Student: The target is the bacterial protein ApaG, with this sequence: MTTNLIHVSVKTSYITAQSQPVEQRYVYSYTITIANQGDEPAQLISRHWRITDANEKLQEVRGTGVVGEQPVIAPGKSYTYTSGVILETETGIMEGSYQMRSESGIEFDAPIPAFALVPPHAVH
The starting design is a 65-residue minibinder: QKFSKKEKERLITMIQFLKELYEKIKEYEKTGDEDLLHQIISYARFIFIMFFDPDSDYLIRNYLV

Here is the predicted structure of the unmutated complex.
Amino acid sequence: MTTNLIHVSVKTSYITAQSQPVEQRYVYSYTITIANQGDEPAQLISRHWRITDANEKLQEVRGTGVVGEQPVIAPGKSYTYTSGVILETETGIMEGSYQMRSESGIEFDAPIPAFALVPPHAVH
Amino acid sequence: QKFSKKEKERLITMIQFLKELYEKIKEYEKTGDEDLLHQIISYARFIFIMFFDPDSDYLIRNYLV
Repeated sequence: MTTNLIHVSVKTSYITAQSQPVEQRYVYSYTITIANQGDEPAQLISRHWRITDANEKLQEVRGTGVVGEQPVIAPGKSYTYTSGVILETETGIMEGSYQMRSESGIEFDAPIPAFALVPPHAVH
Repeated sequence: QKFSKKEKERLITMIQFLKELYEKIKEYEKTGDEDLLHQIISYARFIFIMFFDPDSDYLIRNYLV
């Protein structure tokens, strides 16, 4: 399955100084590393996010590229970027996929495994 | 005029992000790792939008995510 050729890992950070809990505004950064573990170059075409907050409200995002780019990731190489998200609740979950195209023209999804958005004081 | 507590917290956080950016630039100078260059560009853009752009909420909600 071609999705096993692209590995996606995520680190998140709660940004206290930019968050305003009284206004139901919780700001997070996330840094994603997209590693091409296959044997041919693959291009990231678009992204699809599903973002679920603590009230179970779902937000879906679809967009071309990431951070204004559609990177071509060579075999054995990675593409890493930092971006951000605003929640109306203290915590939430993000998951999704990147729409990829290999050099040979195969189109496939690279899954983004679900990850939690939690502030440091909310972890058990 | 003195900064408020919230303004001081914001400045301190911004400096922490800028220090991390500076460390990424130093590592890029040592290694030439192209992935570090992409990290630097996106991180710098994130810092600028977060701390300096008056439209930060709109940009985060509609462009960055």
How does it sit?

Tutor: Helix 1 lies beside target residues Ile15 to Ser19, and helix 2 follows the target strand from Tyr79 to Gly84. Helix 3 meets target Arg25, Val85 and Ile86, and the binder's tail reaches target Arg47 and Trp49. All structures and binding changes here come from computer predictions, with no laboratory measurement.

Student: What happens with Phe46Asn and Asp57Asn?

Tutor: Phe46, in helix 2, rests against target Ile15, Ser29 and Thr82 to Gly84, while Asp57, in helix 3, forms a salt bridge with target Arg25. Predicted affinity decreases sharply, and the model cannot place the binder reliably. Losing either the broad ring or the charge pair could be responsible.

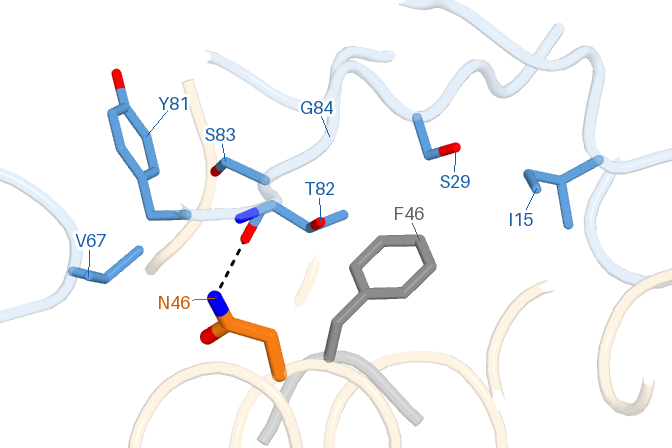
Phe46Asn near target Ile15, Ser29 and Thr82, with the old side chain gray, the new one orange and target residues blue. These views use one predicted model apiece and draw its polar contacts as dashes; the description keeps to bonds found in a majority of the models.

Student: And Arg10Asn with Gln39Glu?

Tutor: Arg10, in helix 1, hydrogen-bonds to target Gln18, and Gln39, in helix 2, touches target Thr80. This variant is more likely to bind, by the model, and becomes the parent sequence, the base for further swaps. Asn10 keeps the bond and adds contact with target Ala17, so a shorter side chain may fit more snugly. Glu39 stays against Thr80, though binder Asp35 loses its bonds there. Neither swap can be credited alone.

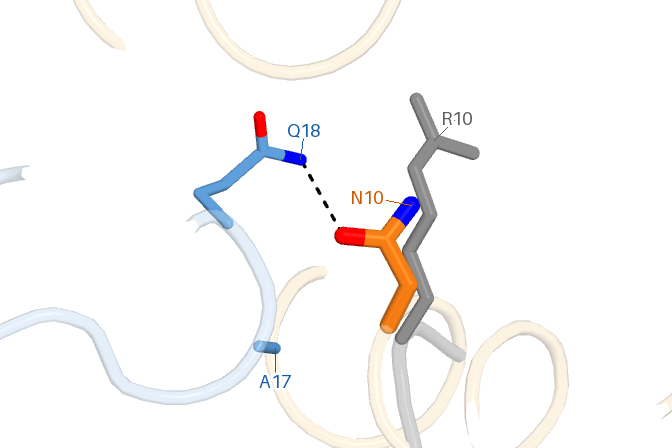
Arg10Asn beside target Ala17 and Gln18.

Student: What about Phe46Thr and Met50Asn, both in helix 2?

Tutor: Phe46 covers the patch around target Thr82, and Met50 leans on target Gln18 and Val27. The model rates binding far less likely and finds no dependable arrangement. Two smaller, polar side chains probably remove too much nonpolar surface.

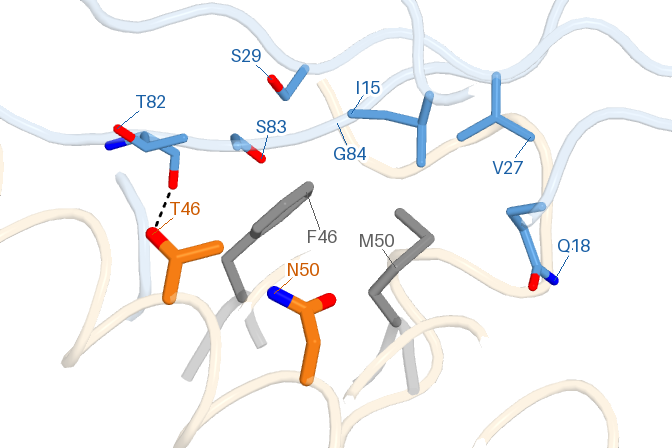
Phe46Thr and Met50Asn with target Gln18, Val27 and Thr82.

Student: In helix 3, how do Arg61Val and Leu64Gln fare?

Tutor: Arg61 touches target Ile86, close to the like charge of target Arg25, and Leu64's backbone bonds to target Ser83. There is a large decrease in predicted affinity. Val61 meets target Val85, but Gln64 lacks the Ser83 bond, and binder Val65 loses its bonds to target Arg47 and Trp49. A loosened tail may outweigh any relief from repulsion.

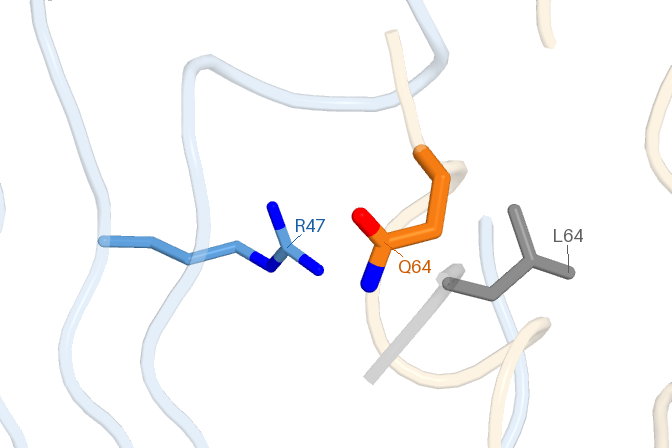
Leu64Gln near target Arg47, with the old binder laid onto the new pose.

Student: Suppose the swaps are Tyr43Leu and Val65Ile.

Tutor: Tyr43, in helix 2, lies on target Thr82, and the terminal Val65 contacts target Val61 and Val85. Predicted affinity is essentially unchanged, so the parent sequence stays. Both replacements keep those contacts, and Ile65 also reaches target Ile51 and Tyr30. These positions seem to tolerate other hydrophobic side chains.

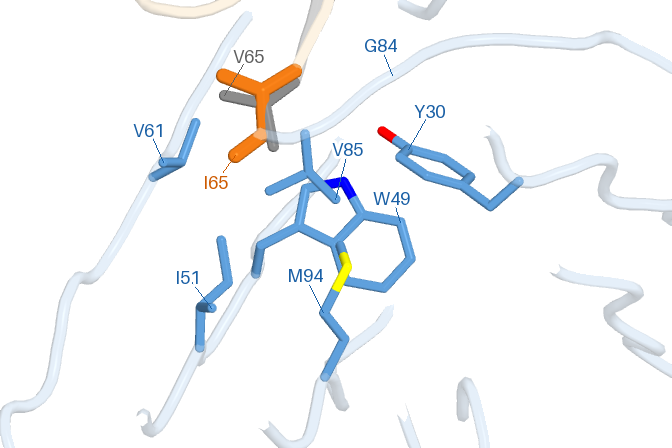
Val65Ile among target Tyr30, Trp49, Ile51, Val61 and Val85.

Student: What do Ser56Val and Arg61Lys do?

Tutor: Ser56, in helix 3, only grazes target Arg25, while Arg61 rests on target Ile86. By the model, the variant is less likely to bind. Val56 and Lys61 keep those contacts, and binder Ile60 leaves target Gly84, but other contacts form. The interface offers no clear explanation.

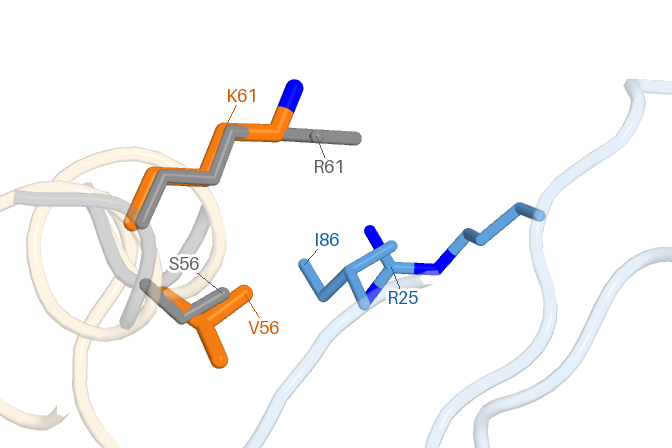
Arg61Lys and Ser56Val beside target Arg25 and Ile86.

Student: And His38Asp with Leu64Gly?

Tutor: His38, in helix 2, bonds to target Glu69 and touches target Tyr79, and Leu64 has its backbone bond to target Ser83. Predicted affinity decreases. Asp38 keeps Tyr79 but loses Glu69, which its negative charge may repel. Gly64 retains its bond and adds one to target Tyr30, though glycine could make the helix end too flexible.

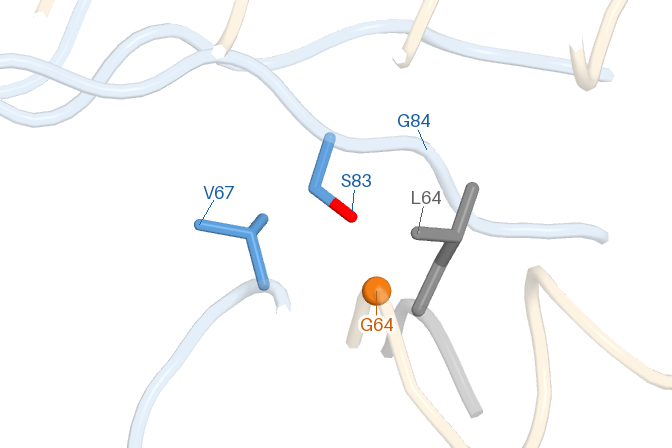
Leu64Gly near target Val67, Ser83 and Gly84.

Student: How about Lys6Arg and Ile60Thr?

Tutor: Lys6, in helix 1, bonds to the target backbone at Thr16, Ala17 and Ser19. Ile60, in helix 3, spans target Gly84 to Ile86. The model makes this variant less likely to bind. Arg6 gives up the Thr16 bond while reaching target Gln20, and Thr60 keeps only Ile86. Threonine may be too small and polar for that surface.

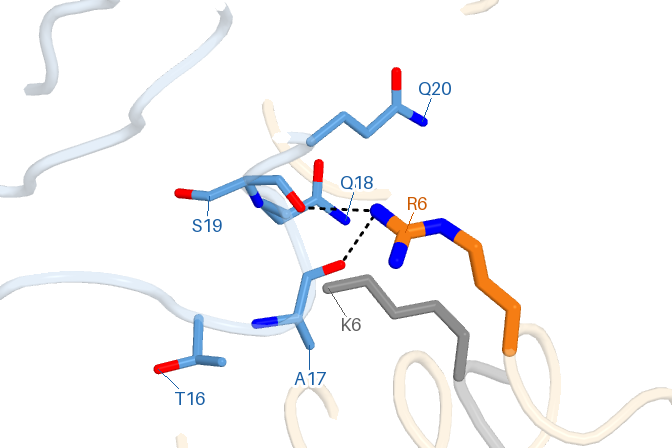
Lys6Arg alongside target Thr16 to Gln20.

Student: What comes of Asp35Tyr with Phe46Asn?

Tutor: Asp35, in helix 2, skims target Lys77 and Ser78, whereas Phe46 bridges from target Ile15 and Ser29 to the Thr82 strand. Predicted affinity falls steeply. Tyr35 contacts Lys77 and bonds to the backbone of target Ala74, but Asn46 retains only target Thr82 and Ser83. Gains at the rim apparently cannot replace the central ring.

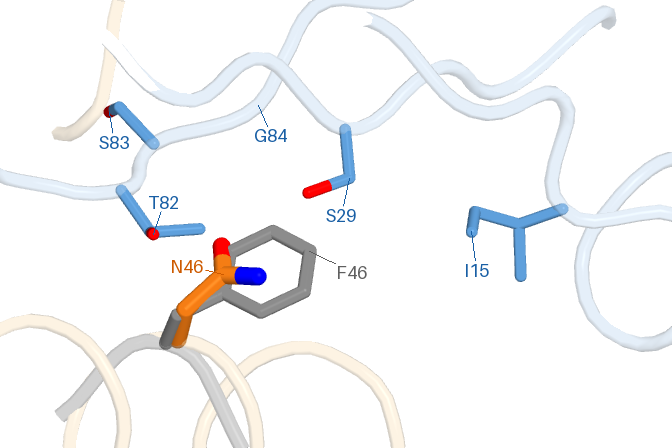
Phe46Asn with target Ile15, Ser29 and Thr82 to Gly84.

Student: What if the swaps are Phe46Tyr and Ile60Trp?

Tutor: The old residues share a target strand, Phe46 at Thr82 to Gly84 and Ile60 at Gly84 to Ile86. Binding becomes much less likely, by the model, with no trustworthy placement to inspect. The added hydroxyl, the bulky indole or both may crowd the interface.

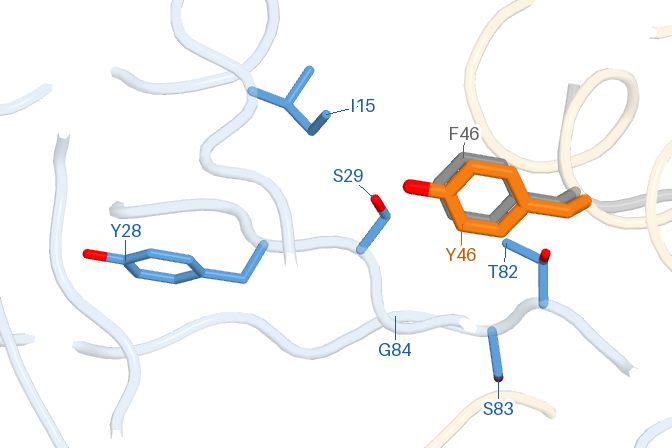
Phe46Tyr near target Ile15, Tyr28, Ser29 and Gly84.

Student: And Met50Tyr with Phe51His?

Tutor: Both helix 2 residues touch target Gln18, and Met50 also meets target Val27. Predicted affinity decreases greatly. Tyr50 bonds to the target backbone at Gly84 and Val85, and His51 bonds to Gln18. However, binder Ile60 loses Gly84 and binder Val65 loses target Trp49, suggesting that the new bonds come at the expense of the surrounding fit.

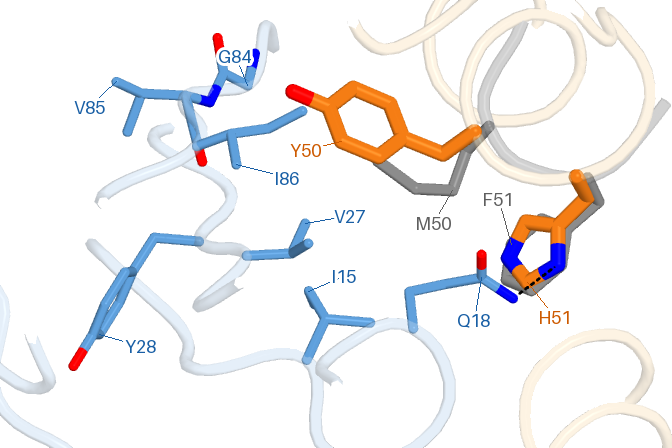
Met50Tyr and Phe51His among target Gln18, Val27, Gly84 and Val85.

Student: How does His38Leu with Phe46Ser compare?

Tutor: His38 engages target Glu69 and Tyr79, and Phe46 lies across target Ile15, Ser29 and the Thr82 strand. This variant is far less likely to bind, by the model. Leu38 hardly reaches its neighbours, and Ser46 has just a bond to the Thr82 backbone, which binder Ser42 loses. That seems poor compensation for a buried ring.

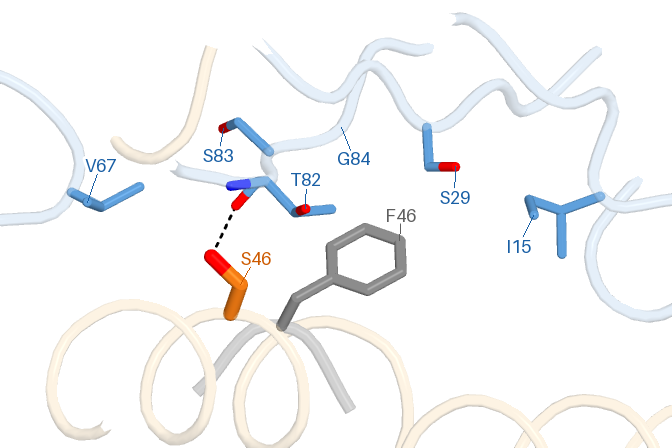
Phe46Ser near target Ile15, Ser29 and Thr82.

Student: What about Asp57Asn and Leu64Asp?

Tutor: Asp57 pairs with target Arg25, and Leu64's backbone holds target Ser83. Predicted affinity drops a long way. Asn57 trades the salt bridge for a hydrogen bond, Asp64 makes only glancing contacts, and binder Val65 leaves target Val85. Weaker charge pairing and a charge near nonpolar target Val67 could both contribute.

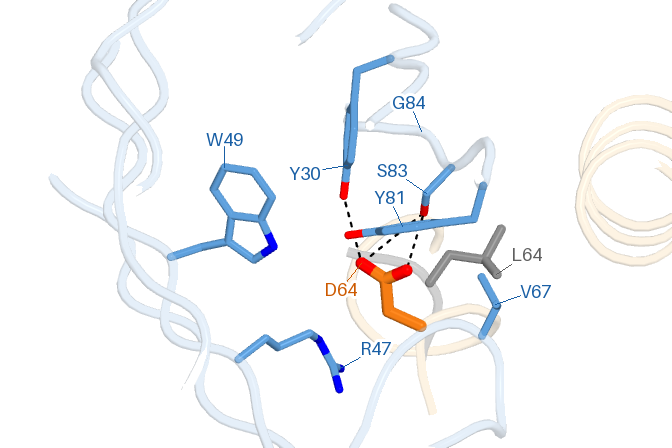
Leu64Asp among target Tyr30, Arg47, Val67 and Ser83.

Student: And Phe46Tyr together with Phe51Val?

Tutor: Phe46 sits by target Ser29 and Thr82, and Phe51 against target Gln18. The model finds binding far less likely and settles on no reliable complex. The site may not accommodate tyrosine's hydroxyl, although removing the Phe51 ring could matter too.

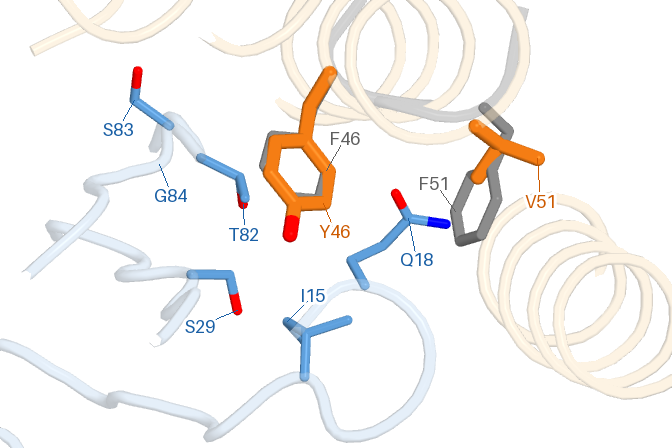
Phe46Tyr and Phe51Val with target Ile15, Gln18, Ser29 and Thr82.

Student: What happens with Asp35Leu and Ser56Lys?

Tutor: Asp35 only brushes target Lys77 and Ser78, as Ser56 does target Arg25. Predicted affinity increases greatly, and this becomes the parent sequence. Leu35 lies against target Tyr79, and Lys56 bonds to target Gln18 despite the nearby positive Arg25. Binder His38 and Glu39 gain bonds to target Tyr79 and Thr80, while binder Ser42 loses its strand contacts and Phe46 loses target Ile15. Nonpolar contact with the tyrosine and lysine's longer reach may both help, but their shares are unknown.

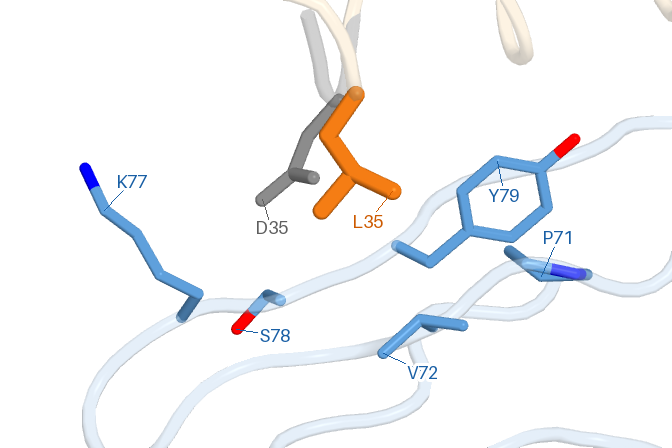
Asp35Leu near target Pro71, Lys77 and Tyr79, with the old binder laid onto the new pose.

Student: From there, what do Arg45Tyr and Met50Ser do?

Tutor: Arg45, in helix 2, bonds to the backbone of target Val67 and forms a salt bridge with target Glu69. Met50 nestles against target Gln18. A large decrease in predicted affinity follows. Tyr45 scarcely meets Val67, and Ser50 keeps only its backbone bond to Gln18. The lost charge and lost side-chain contact are both plausible causes.

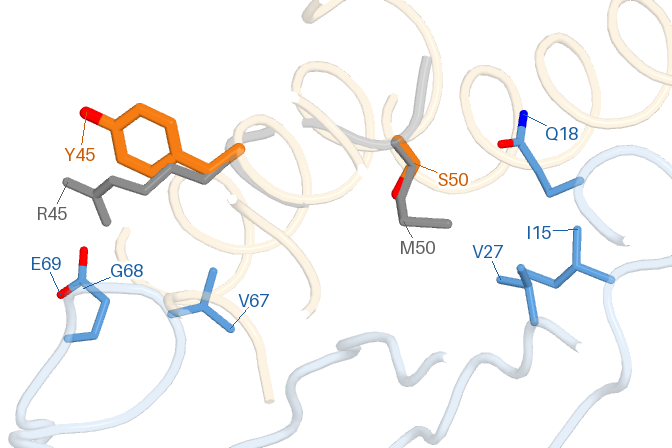
Arg45Tyr and Met50Ser with target Gln18, Val67 and Glu69.

Student: And His38Arg with Ile41His?

Tutor: His38 bonds to target Glu69 and Tyr79, while Ile41, a helical turn away, hardly reaches Glu69. The variant is about as likely to bind, by the model, and is not kept. Arg38 touches Glu69 without a salt bridge, and His41 remains peripheral, so the His38 bonds appear dispensable here.

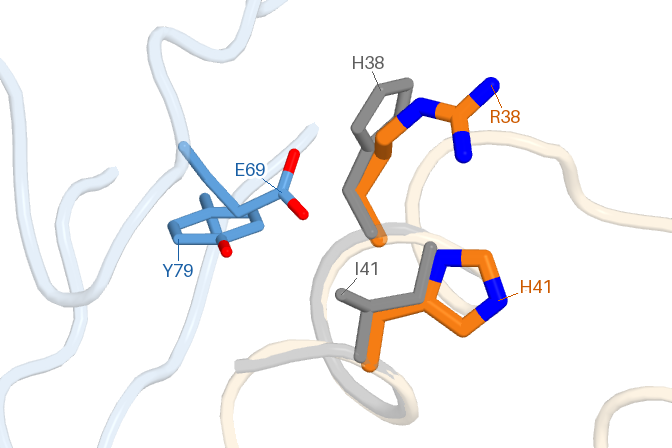
His38Arg and Ile41His beside target Glu69 and Tyr79.

Student: How about Lys6Glu with Phe46Asn?

Tutor: Lys6 bonds to the target backbone at Thr16 and Ser19, and Phe46 now rests on target Thr82 and Ser83. Predicted affinity decreases sharply, leaving the binder's position uncertain. Glutamate cannot donate lysine's hydrogen bonds, which may compound the loss of the ring.

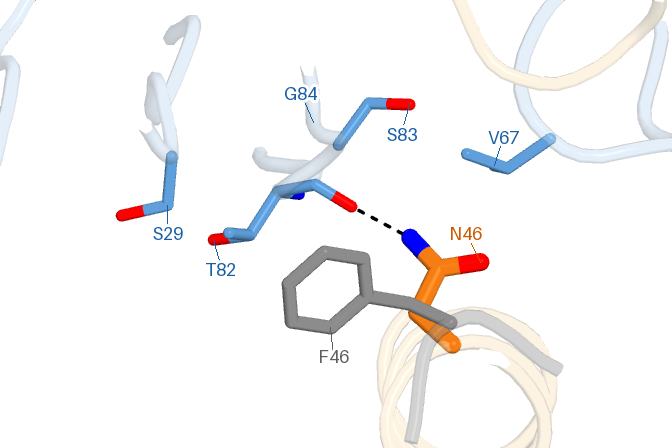
Phe46Asn near target Ser29, Val67, Thr82 and Ser83.

Student: Which design comes out best overall?

Tutor: The one carrying Arg10Asn, Asp35Leu, Gln39Glu and Ser56Lys. By the model, it is far more likely to bind than the start, and its interface is confidently predicted. Its sequence is: QKFSKKEKENLITMIQFLKELYEKIKEYEKTGDELLLHEIISYARFIFIMFFDPDKDYLIRNYLV

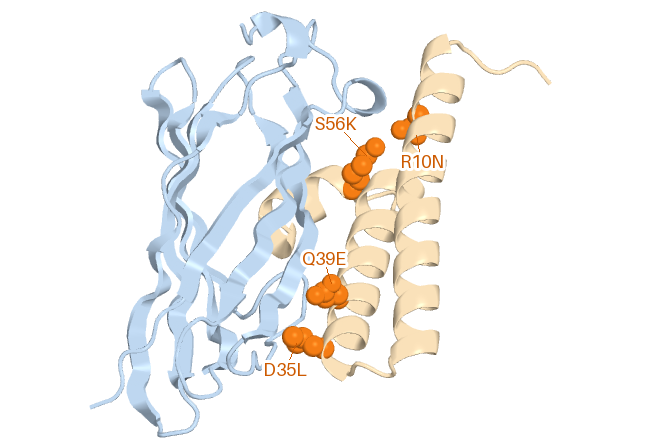
The whole final complex, with the target pale blue, the binder pale orange and side chains that differ from the start as orange spheres.

Student: So what does this target want from a binder?

Tutor: The predictions favor hydrophobic contact along the target strand from Tyr79 to Ile86. Phenylalanine at binder position 46 has the strongest support, since every variant replacing it, even with tyrosine, fares far worse. Binder Leu35 and Ile60 cover the strand's ends, Met50 meets target Gln18, and Leu64 and Val65 hold the tail through nonpolar contacts and backbone bonds.

Around that core, they favor polar partners: binder Lys6 for the target backbone, Asn10 and Lys56 for target Gln18, Arg45 for target Glu69, and Asp57 for target Arg25. Binder positions 43 and 65 accept other hydrophobic residues, 38 accepts arginine and 41 histidine. The predictions disfavor small or polar replacements at 46, 50, 60 and 64, and bulky rings at 50 or 60, even where new hydrogen bonds appear. Because the swaps come in pairs, each preference at a single position remains an inference.